# Antibody Fv design against a nuclear transport factor 2 family protein

The target is a nuclear transport factor 2 family protein from a Deltaproteobacteria bacterium.

Target sequence: MNPRKKKPLDRSRQVRSTSEVFQDHLQKRKASALEEDIQDNYDENIVLLTCIGIYRGHDGVRESAKVLTESLPNSDFEYYNELVDGEFAFLEWRAFSDHKEVKEGADSFVIRGGKIVAQSIHYKVHPRTD

Starting Fv, with heavy (HC) and light (LC) chains each numbered sequentially: VH: EVQLVQSGPELKKPGASVKVSCKASGYTSTKLDINWVRQAPGQGLEWMGWIESEFDQTTYADDFKGRFVFSLDTSVSTAYLQISSLKAEDTAVYYCERLGVTFNWGQGTLVTVSS VL: DIQVTQSPSSLSASVGDRVTITCITSTDIRKRLNWYQQKPGKVPKLLISGASKLQPGVPSRFSGSGSGTDFTLTISSLQPEDVATYYCLQRYSLPFTFGQGTKVEIK

Predicted starting complex, target first:
């Protein structure tokens, strides 16, 4: 997203960039700080379109996160592709738990006004093939 | 809160079979995923394998391939360990543990195999 | 199979001593190592998950460290109630393997 070509803004009122929101979101999810992530990074009217269904609002984010955690308890995540352009962010990830894994997960994000306003999530859970 | 409740102690003769149960109480999911762990008297912990219900997979550690059979009845949220052709060396406490949820252990079932 | 070598096999220490138990794995397991405490006649209790995450209700004198192949459980000030056998478990690759255990006693 290009900055506006105006007089300098009051820094106490500056909205975080898409990249700042995206990176803070990833950091907080790696730290298992779900509630802080929701408070700081998600719009109240967020819409999540996922492989499992549609989730709305902060309660929707909590429910979506719960579904993933129940599918992959005590999992390790690897973020291996992170892209930002304008108001859009994209993430490719993999994860594994004791007996299940996601080989190729992907999220896309729309980030406006310093908040995630839309997100799509795709992943497929597989048994681990050891 | 989920609890794993195992069947009571068993006293068996060599050559017999035993079936240990592990019931997940307070658990309403159609998925049940269970590790089995053995501890012979005075010995350490041995991972035996797991059974999971989502993909119908069962995995056994090498020392437990053959006479040891895991099964599930998800309609009553119960896992089973069956040991056939019992030997004295099968005398041990057998624990079930919720796979992936590493703090959730059954109380153990002592199986004693004695002439 | 991933070999897990736990040491020492037993130790005896005084109340207040710093106690260190190690697990060495034959291959890199990232941080997928758990520590369990088992008191005589009791079910194993999870102390530390993921190499370093202290479980709820576990006293802060317990800590875990390490990544890759070298892992340490530390009791900063040994207490009488810490008499137990301690086990590590690697949960990175099948078959999952326990260390042999470390019996901790008070002098």
């Amino acid at each position: 997203m290009n900055p506006r070509k105006k007089k300098p803004l009051d820094r106490s009122r500056q909205v975080r960039s898409t990249s700042e929101v995206f990176q803070d979101h990833l950091q907080k999810r790696k730290a298992s700080a779900l509630e802080e992530d929701i408070q700081d990074n998600y719009d109240e009217n967020i819409v999540l379109l996922t492989c499992i269904g549609i989730y709305r609002g902060h309660d929707g984010v909590r429910e979506s996160a719960k579904v993933l955690t129940e599918s992959l308890p005590n999992s390790d995540f690897e973020y291996y592709n992170e892209l930002v352009d304008g108001e859009f962010a994209f993430l490719e990830w993999r994860a594994f738990s004791d007996h299940k894994e996601v080989k190729e997960g992907a999220d896309s994000f729309v980030i406006r006004g310093g908040k995630i306003v839309a997100q799509s999530i795709h992943y497929k859970v597989h048994p681990r093939t050891d | 809160e989920v609890q794993l409740v195992q069947s009571g102690p068993e006293l068996k003769k060599p050559g017999a079979s035993v079936k240990v149960s592990c019931k997940a109480s307070g658990y309403t999911s159609t998925k049940l995923d269970i590790n089995w762990v053995r501890q012979a008297p005075g010995q350490g912990l041995e991972w035996m394998g797991w059974i999971e219900s989502e993909f119908d997979q069962t995995t056994y550690a090498d020392d437990f391939k053959g006479r040891f059979v895991f099964s599930l009845d998800t309609s009553v949220s119960t896992a089973y360990l069956q040991i056939s052709s019992l030997k004295a060396e099968d005398t041990a406490v057998y624990y079930c543990e919720r796979l992936g949820v590493t703090f959730n252990w059954g109380q153990g079932t002592l199986v004693t195999v004695s002439s | 199979d991933i070999q897990v070598t736990q040491s020492p096999s037993s130790l005896s220490a005084s109340v207040g001593d710093r106690v260190t138990i190690t697990c060495i794995t034959s291959t890199d397991i990232r941080k997928r190592l758990n520590w369990y405490q088992q008191k005589p006649g009791k079910v194993p209790k999870l102390l530390i998950s993921g190499a370093s995450k202290l479980q709820p209700g576990v006293p802060s004198r317990f800590s875990g460290s390490g990544s890759g192949t070298d892992f340490t459980l530390t009791i900063s000030s040994l207490q009488p109630e810490d008499v137990a056998t301690y086990y590590c478990l690697q949960r990175y690759s099948l078959p999952f393997t326990f260390g042999q255990g470390t019996k901790v006693e008070i002098k």

All structures here are predicted, and every binding outcome is calculated from them rather than measured.

## The loop around target Asp98, His99 and Lys100

Round 1 introduces HC Asp33→Gln/LC Arg32→Lys and is predicted to bind far worse than the starting design, which remains the template. No reliable pose emerges. HC Asp33 had hydrogen-bonded to target His99 and paired with Lys100, while LC Arg32 bridged target Asp76 and Asp98, bonded to the Asn74 backbone and lay against Phe96 and Ser97. Lysine keeps the charge but probably cannot reach as many partners as arginine's flat guanidinium group, though either mutation could be responsible.

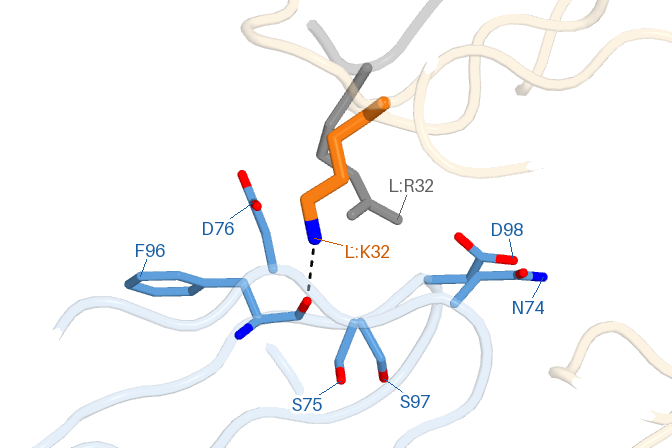
LC Arg32→Lys near target Asn74, Asp76, Phe96 and Asp98, with the old side chain gray, the new one orange and target residues blue. Here and below, any dashes link polar atoms that lie close in one sampled model; a bond that most other predictions lack is treated as absent in the text.

In round 2, HC Glu52→Tyr/LC Arg30→Glu ranks far lower, again without a trustworthy pose. The original residues rested against target His99 and Phe96, respectively. Tyrosine may crowd the histidine, and the charge reversal may be unwelcome near target Asp76 and Asp98.

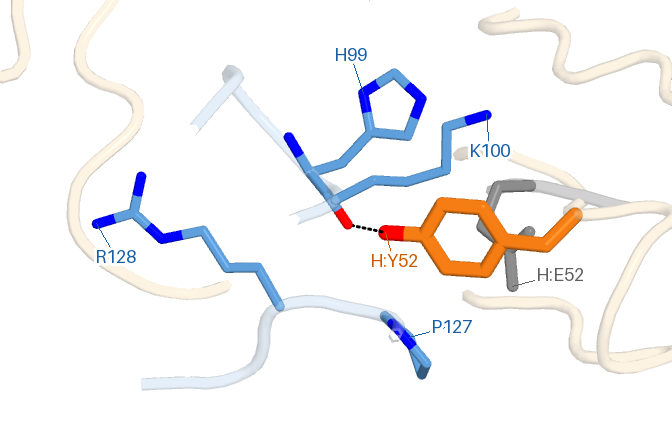
HC Glu52→Tyr beside target His99 and Lys100.

Round 3, HC Gly100→Ile/LC Arg91→His, is predicted to impair binding. The glycine's backbone had bonded to target Asn74 and Asp98, whereas isoleucine only grazes Asp98. At LC 91, histidine replaces a salt bridge to target Asp98 with a hydrogen bond. HC Asp33 also loses its polar links to target His99 and Lys100, so weaker anchoring of this loop is a plausible cause.

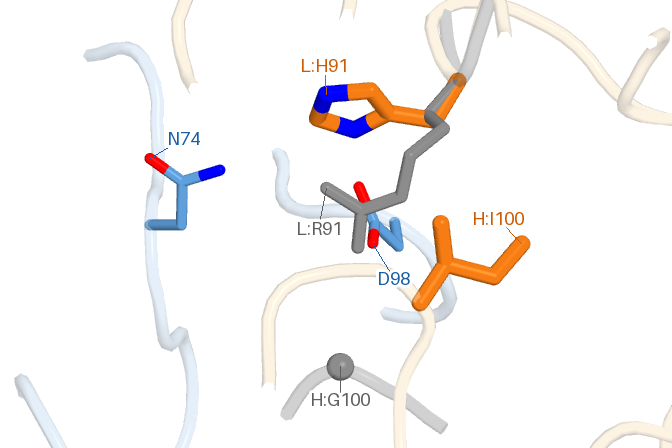
HC Gly100→Ile/LC Arg91→His near target Asn74 and Asp98, with the old binder laid onto the new pose.

## The light-chain loops

Round 4 brings LC Leu33→Phe/LC Pro95→Arg, which is predicted to bind better and becomes the template. Neither position, in CDR-L1 and CDR-L3 respectively, touches the target steadily before or after. Nearby, LC Leu94 gains contact with target His99 and Arg128, while LC Arg32 stops packing against target Asp76. The benefit may come from repositioned loops, but it cannot be assigned to either mutation.

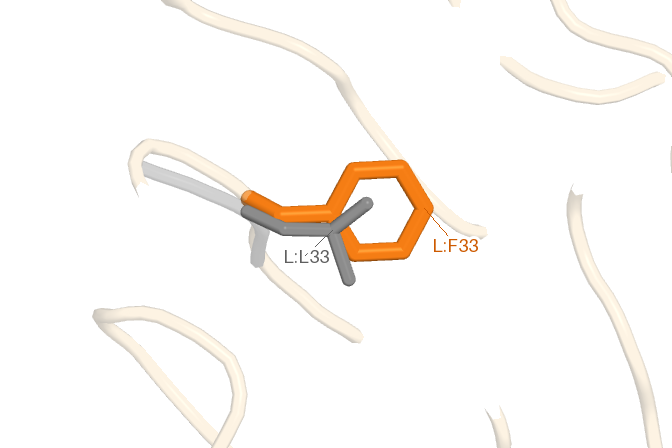
LC Leu33→Phe, with no target residue close enough to be drawn.

## The His99–Lys100 face and the target's tail

With HC Asp33→Thr/HC Glu54→Asp, round 5 ranks about level with the template and is not kept. Threonine preserves the hydrogen bond and packing with target His99 but gives up the Lys100 salt bridge. The shorter acid at HC 54 still pairs with that lysine, suggesting that one acidic partner can suffice.

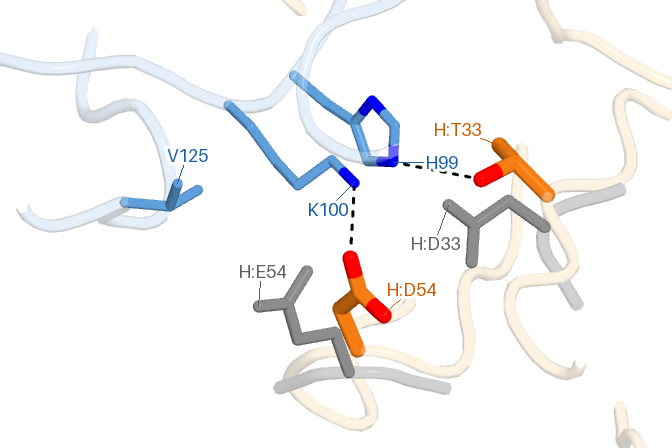
HC Asp33→Thr/HC Glu54→Asp beside target His99 and Lys100.

The calculation disfavors round 6, HC Trp50→Leu/LC Leu94→Gln. Tryptophan had lain against target His99, and the smaller leucine makes no lasting contact. Glutamine gains a bond to the target Arg128 backbone but abandons Thr129 and Asp130. Reduced packing at either site could explain the decline.

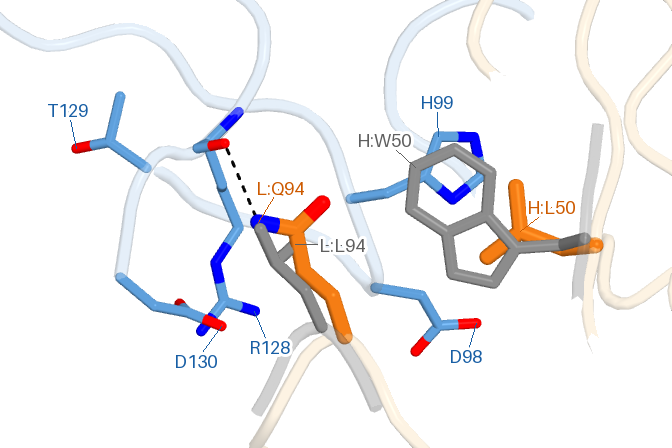
LC Leu94→Gln/HC Trp50→Leu near target His99, Arg128, Thr129 and Asp130.

Round 7, HC Gln57→Phe/LC Leu94→His, leaves predicted binding essentially unchanged. Phenylalanine covers target Pro127 and Thr129, where glutamine only brushed Pro127. Histidine loses leucine's contact with target His99 but hydrogen-bonds to Asp130, which also pairs with LC Arg95. Lost CDR-H2 packing against target His99 and Lys100 may offset these gains, and the template stands.

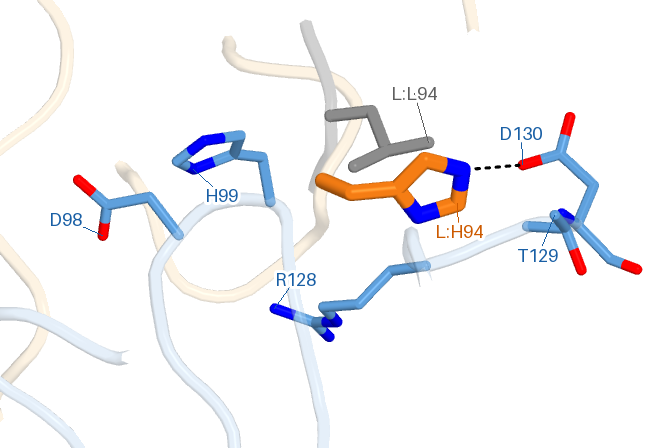
LC Leu94→His beside target His99, Arg128, Thr129 and Asp130.

For round 8, HC Phe55→Asp/HC Leu99→Tyr is computed to be roughly neutral and is set aside. Phenylalanine had spanned target Lys100, Val125, His126 and Pro127; aspartate keeps Pro127 and forms a salt bridge with Lys100. Tyrosine trades leucine's contact with target His99 for packing on Pro73, Ser97 and Asp98 and bonds to the Pro73 and Asp98 backbones. These polar links may compensate for the lost aromatic surface.

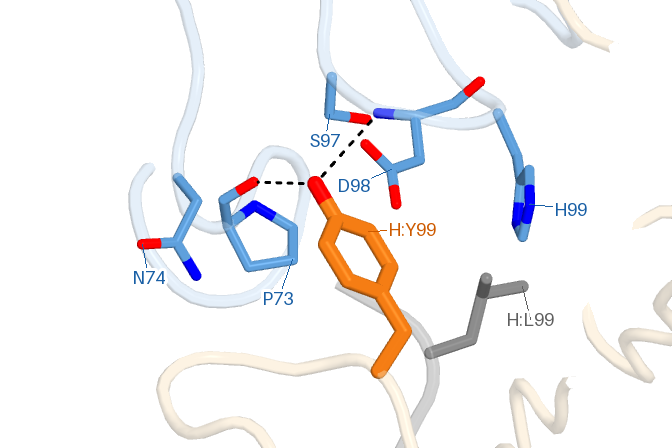
HC Leu99→Tyr among target Pro73, Asn74, Ser97, Asp98 and His99.

Round 9 tests HC Asp33→Ser/HC Gly100→Asp and also ranks about the same, so the template is retained. Serine hardly reaches target His99 and loses the Lys100 salt bridge. The new aspartate, where glycine offered only backbone bonds, hydrogen-bonds to target Ser97, His99 and the Asp98 backbone. It also sits close to Asp98's negative charge, which may cancel some of that benefit.

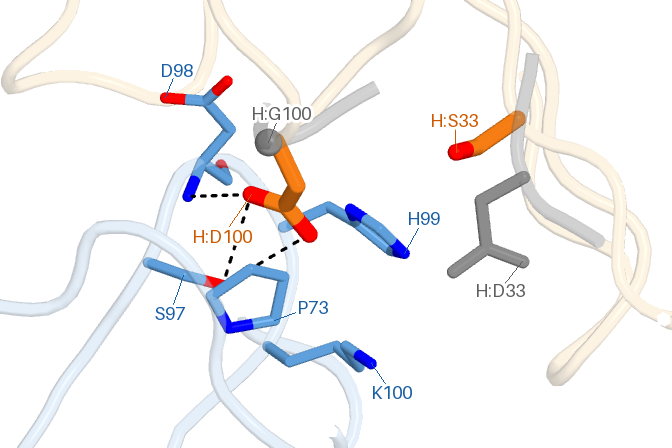
HC Gly100→Asp/HC Asp33→Ser near target Ser97, Asp98, His99 and Lys100.

In round 10, HC Glu52→Leu/LC Leu94→Phe is predicted to bind worse. Leucine at HC 52 still touches target His99 but removes an acid from the neighborhood of Lys100. Phenylalanine keeps target Arg128, Thr129 and Asp130 while losing His99. HC Gly100 also loses its backbone bond to target Asp98, but these modest changes reveal no clear cause.

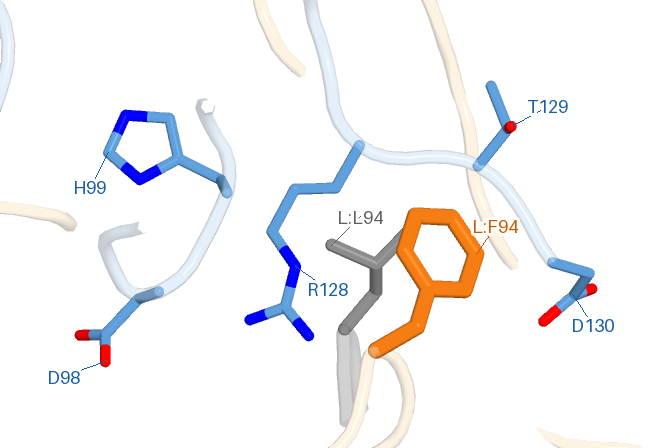
LC Leu94→Phe beside target His99, Arg128, Thr129 and Asp130.

## CDR-H3 and the target surface from Glu70 to Asp98

Round 11, HC Gly100→Ile/LC Ile29→Val, is predicted to improve binding and becomes the template. LC 29 has no steady target contact in either form. At HC 100, backbone bonds to target Asn74 and Asp98 give way to packing against Glu70, in a helix.

The pose shifts: HC Tyr27 and HC Lys31 also meet target Glu70, and HC Glu54 bonds to Ser71, while several heavy-chain contacts with target His99 disappear. Engaging the helix may outweigh those losses. The same isoleucine appeared in the lower-ranked round 3, on an earlier template and without LC Arg91, so any benefit seems to depend on context.

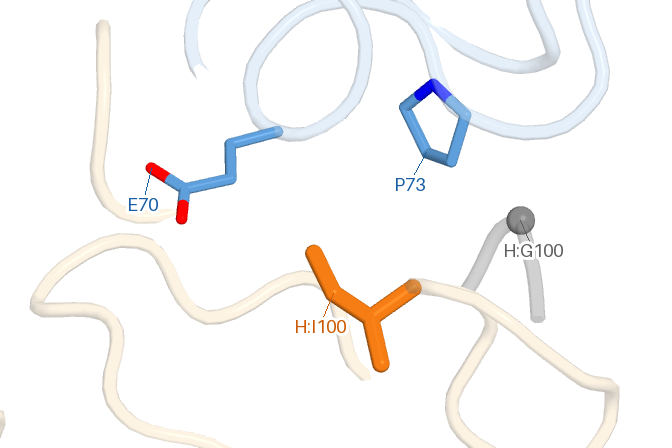
HC Gly100→Ile near target Glu70 and Pro73, with the old binder laid onto the new pose.

Round 12, HC Ile100→Gly/HC Thr102→Asp, is computed to be unfavorable. Glycine regains its backbone bond to target Asp98 and the His99 contacts return, but the contacts with Glu70 and Ser71 described above are lost. HC 102 stays clear of the target as either residue. This supports a role for isoleucine in engaging the helix, although the added aspartate prevents a clean test.

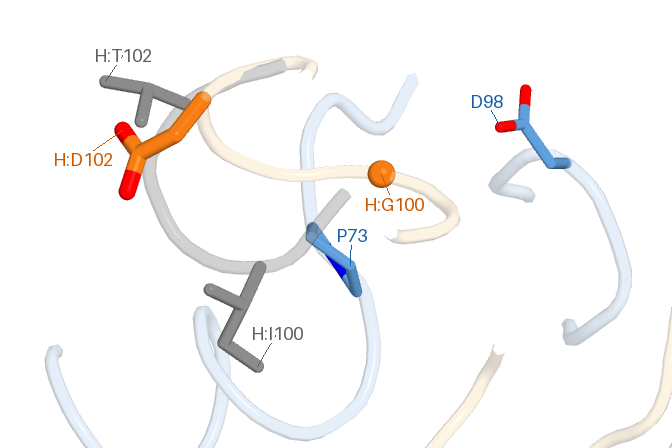
HC Ile100→Gly/HC Thr102→Asp near target Pro73 and Asp98, with the old binder laid onto the new pose.

## CDR-L3, CDR-H1 and CDR-H2

LC Ser93→Asp/LC Leu94→His ranks lower in round 13. Serine only skimmed target Arg128, and aspartate does little more while bringing a negative charge toward Asp98. Histidine bonds to target Asp130 but gives up leucine's packing from Arg128 to Asp130. It kept that packing in the neutral round 7, so the lost coverage may matter more than histidine itself.

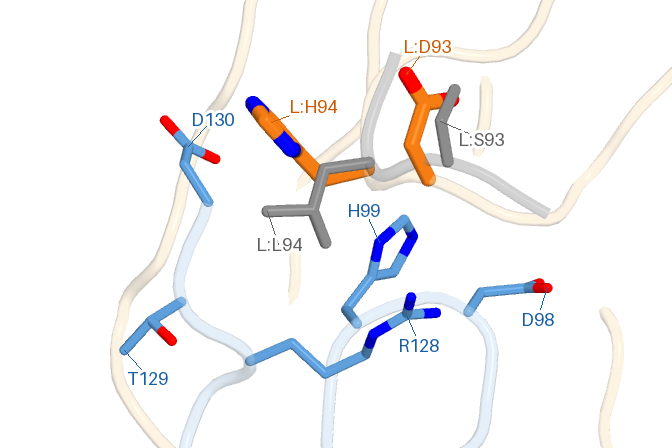
LC Leu94→His/LC Ser93→Asp near target Asp98, Arg128, Thr129 and Asp130.

Round 14 combines HC Ser29→Asn/HC Phe55→Gly and is predicted to bind much worse. Asparagine loses serine's contact with target Glu70, and HC Tyr27 and HC Lys31 no longer pack there either. Glycine forfeits all of phenylalanine's contacts with target Lys100 and Val125 through Pro127. Unlike aspartate in round 8, it offers nothing in return, and weakening both patches probably explains the size of the drop.

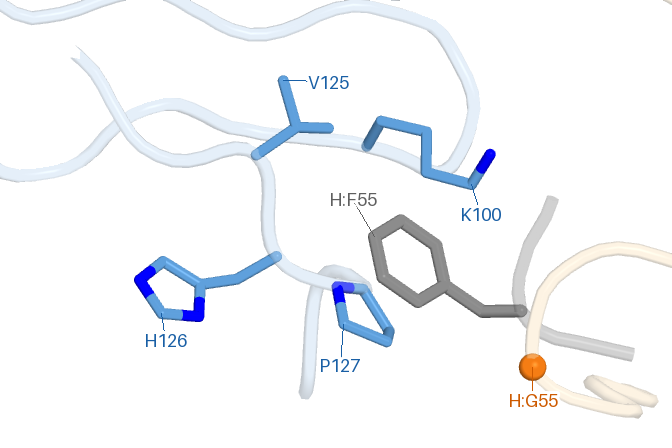
HC Phe55→Gly beside target Lys100, Val125, His126 and Pro127.

The calculation strongly disfavors round 15, LC Arg91→Met/LC Leu94→Phe, which yields no dependable pose. Leucine had packed along target Arg128 to Asp130, and arginine had formed a salt bridge with Asp98 that neutral methionine cannot replace. Since round 10 carried the same phenylalanine and retained a pose, the missing charge is the likelier cause.

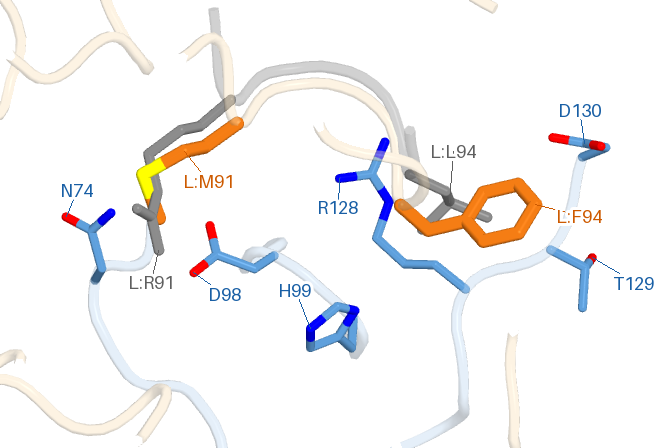
LC Leu94→Phe/LC Arg91→Met near target Asp98, Arg128, Thr129 and Asp130.

In round 16, HC Tyr27→Lys/LC Leu94→Phe is predicted to impair binding. Tyrosine had both packed against and hydrogen-bonded to target Glu70; lysine, despite its complementary charge, makes no steady contact. HC Lys31 and HC Ile100 also lose their packing on that glutamate, and phenylalanine misses target Thr129. Release of the helix may contribute, but the two mutations are not separated.

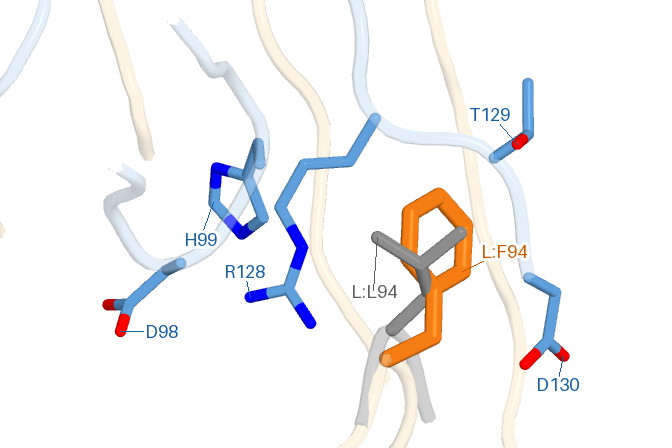
LC Leu94→Phe beside target Arg128, Thr129 and Asp130.

## What the predictions favor on this target

The best design is the round 11 template, carrying HC Gly100→Ile/LC Ile29→Val/LC Leu33→Phe/LC Pro95→Arg. It is predicted to bind far better than the starting Fv, with a confidently modelled interface.

Final sequence: VH: EVQLVQSGPELKKPGASVKVSCKASGYTSTKLDINWVRQAPGQGLEWMGWIESEFDQTTYADDFKGRFVFSLDTSVSTAYLQISSLKAEDTAVYYCERLIVTFNWGQGTLVTVSS VL: DIQVTQSPSSLSASVGDRVTITCITSTDVRKRFNWYQQKPGKVPKLLISGASKLQPGVPSRFSGSGSGTDFTLTISSLQPEDVATYYCLQRYSLRFTFGQGTKVEIK

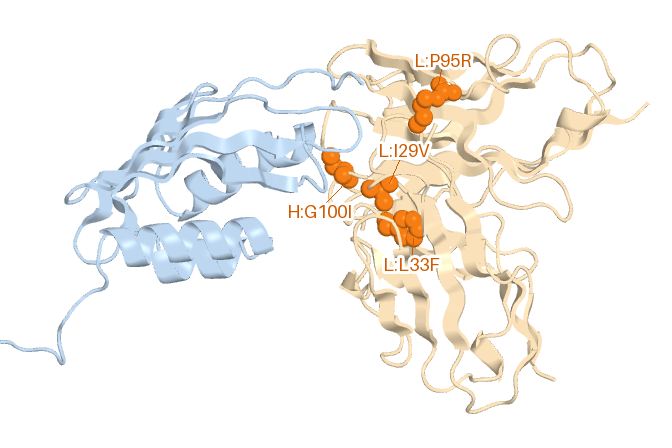
The final complex, with the target pale blue, the binder pale orange and side chains that differ from the start shown as orange spheres.

The predictions favor arginines at LC 32 and LC 91 facing target Asp98, with LC Arg32 also reaching Asp76. Target Lys100 suits a nearby acid, supplied by HC Asp33 and HC Glu54, although threonine or serine at HC 33 is tolerated in the pairs tried. The helix at target Glu70 and Ser71 is best met by packing and hydrogen bonds from HC Tyr27, HC Ser29 and HC Lys31, together with hydrophobic bulk at HC 100.

Aromatic side chains suit HC 50 against target His99, HC 55 against Val125 through Pro127, and LC 92 against target Phe96. Leucine remains the preferred residue at LC 94, along target Arg128 to Asp130, since no pair replacing it ranks higher. Positions without direct contact also deserve attention, as both favored rounds include them.

The calculations argue against removing the LC arginines, stripping HC 55 of its side chain, replacing HC Glu52 with tyrosine or leucine, or giving up the Glu70 contacts. Extra hydrogen bonds bring no predicted gain here when they come with lost packing. Because every mutation is tested in a pair, each single-position preference remains an inference.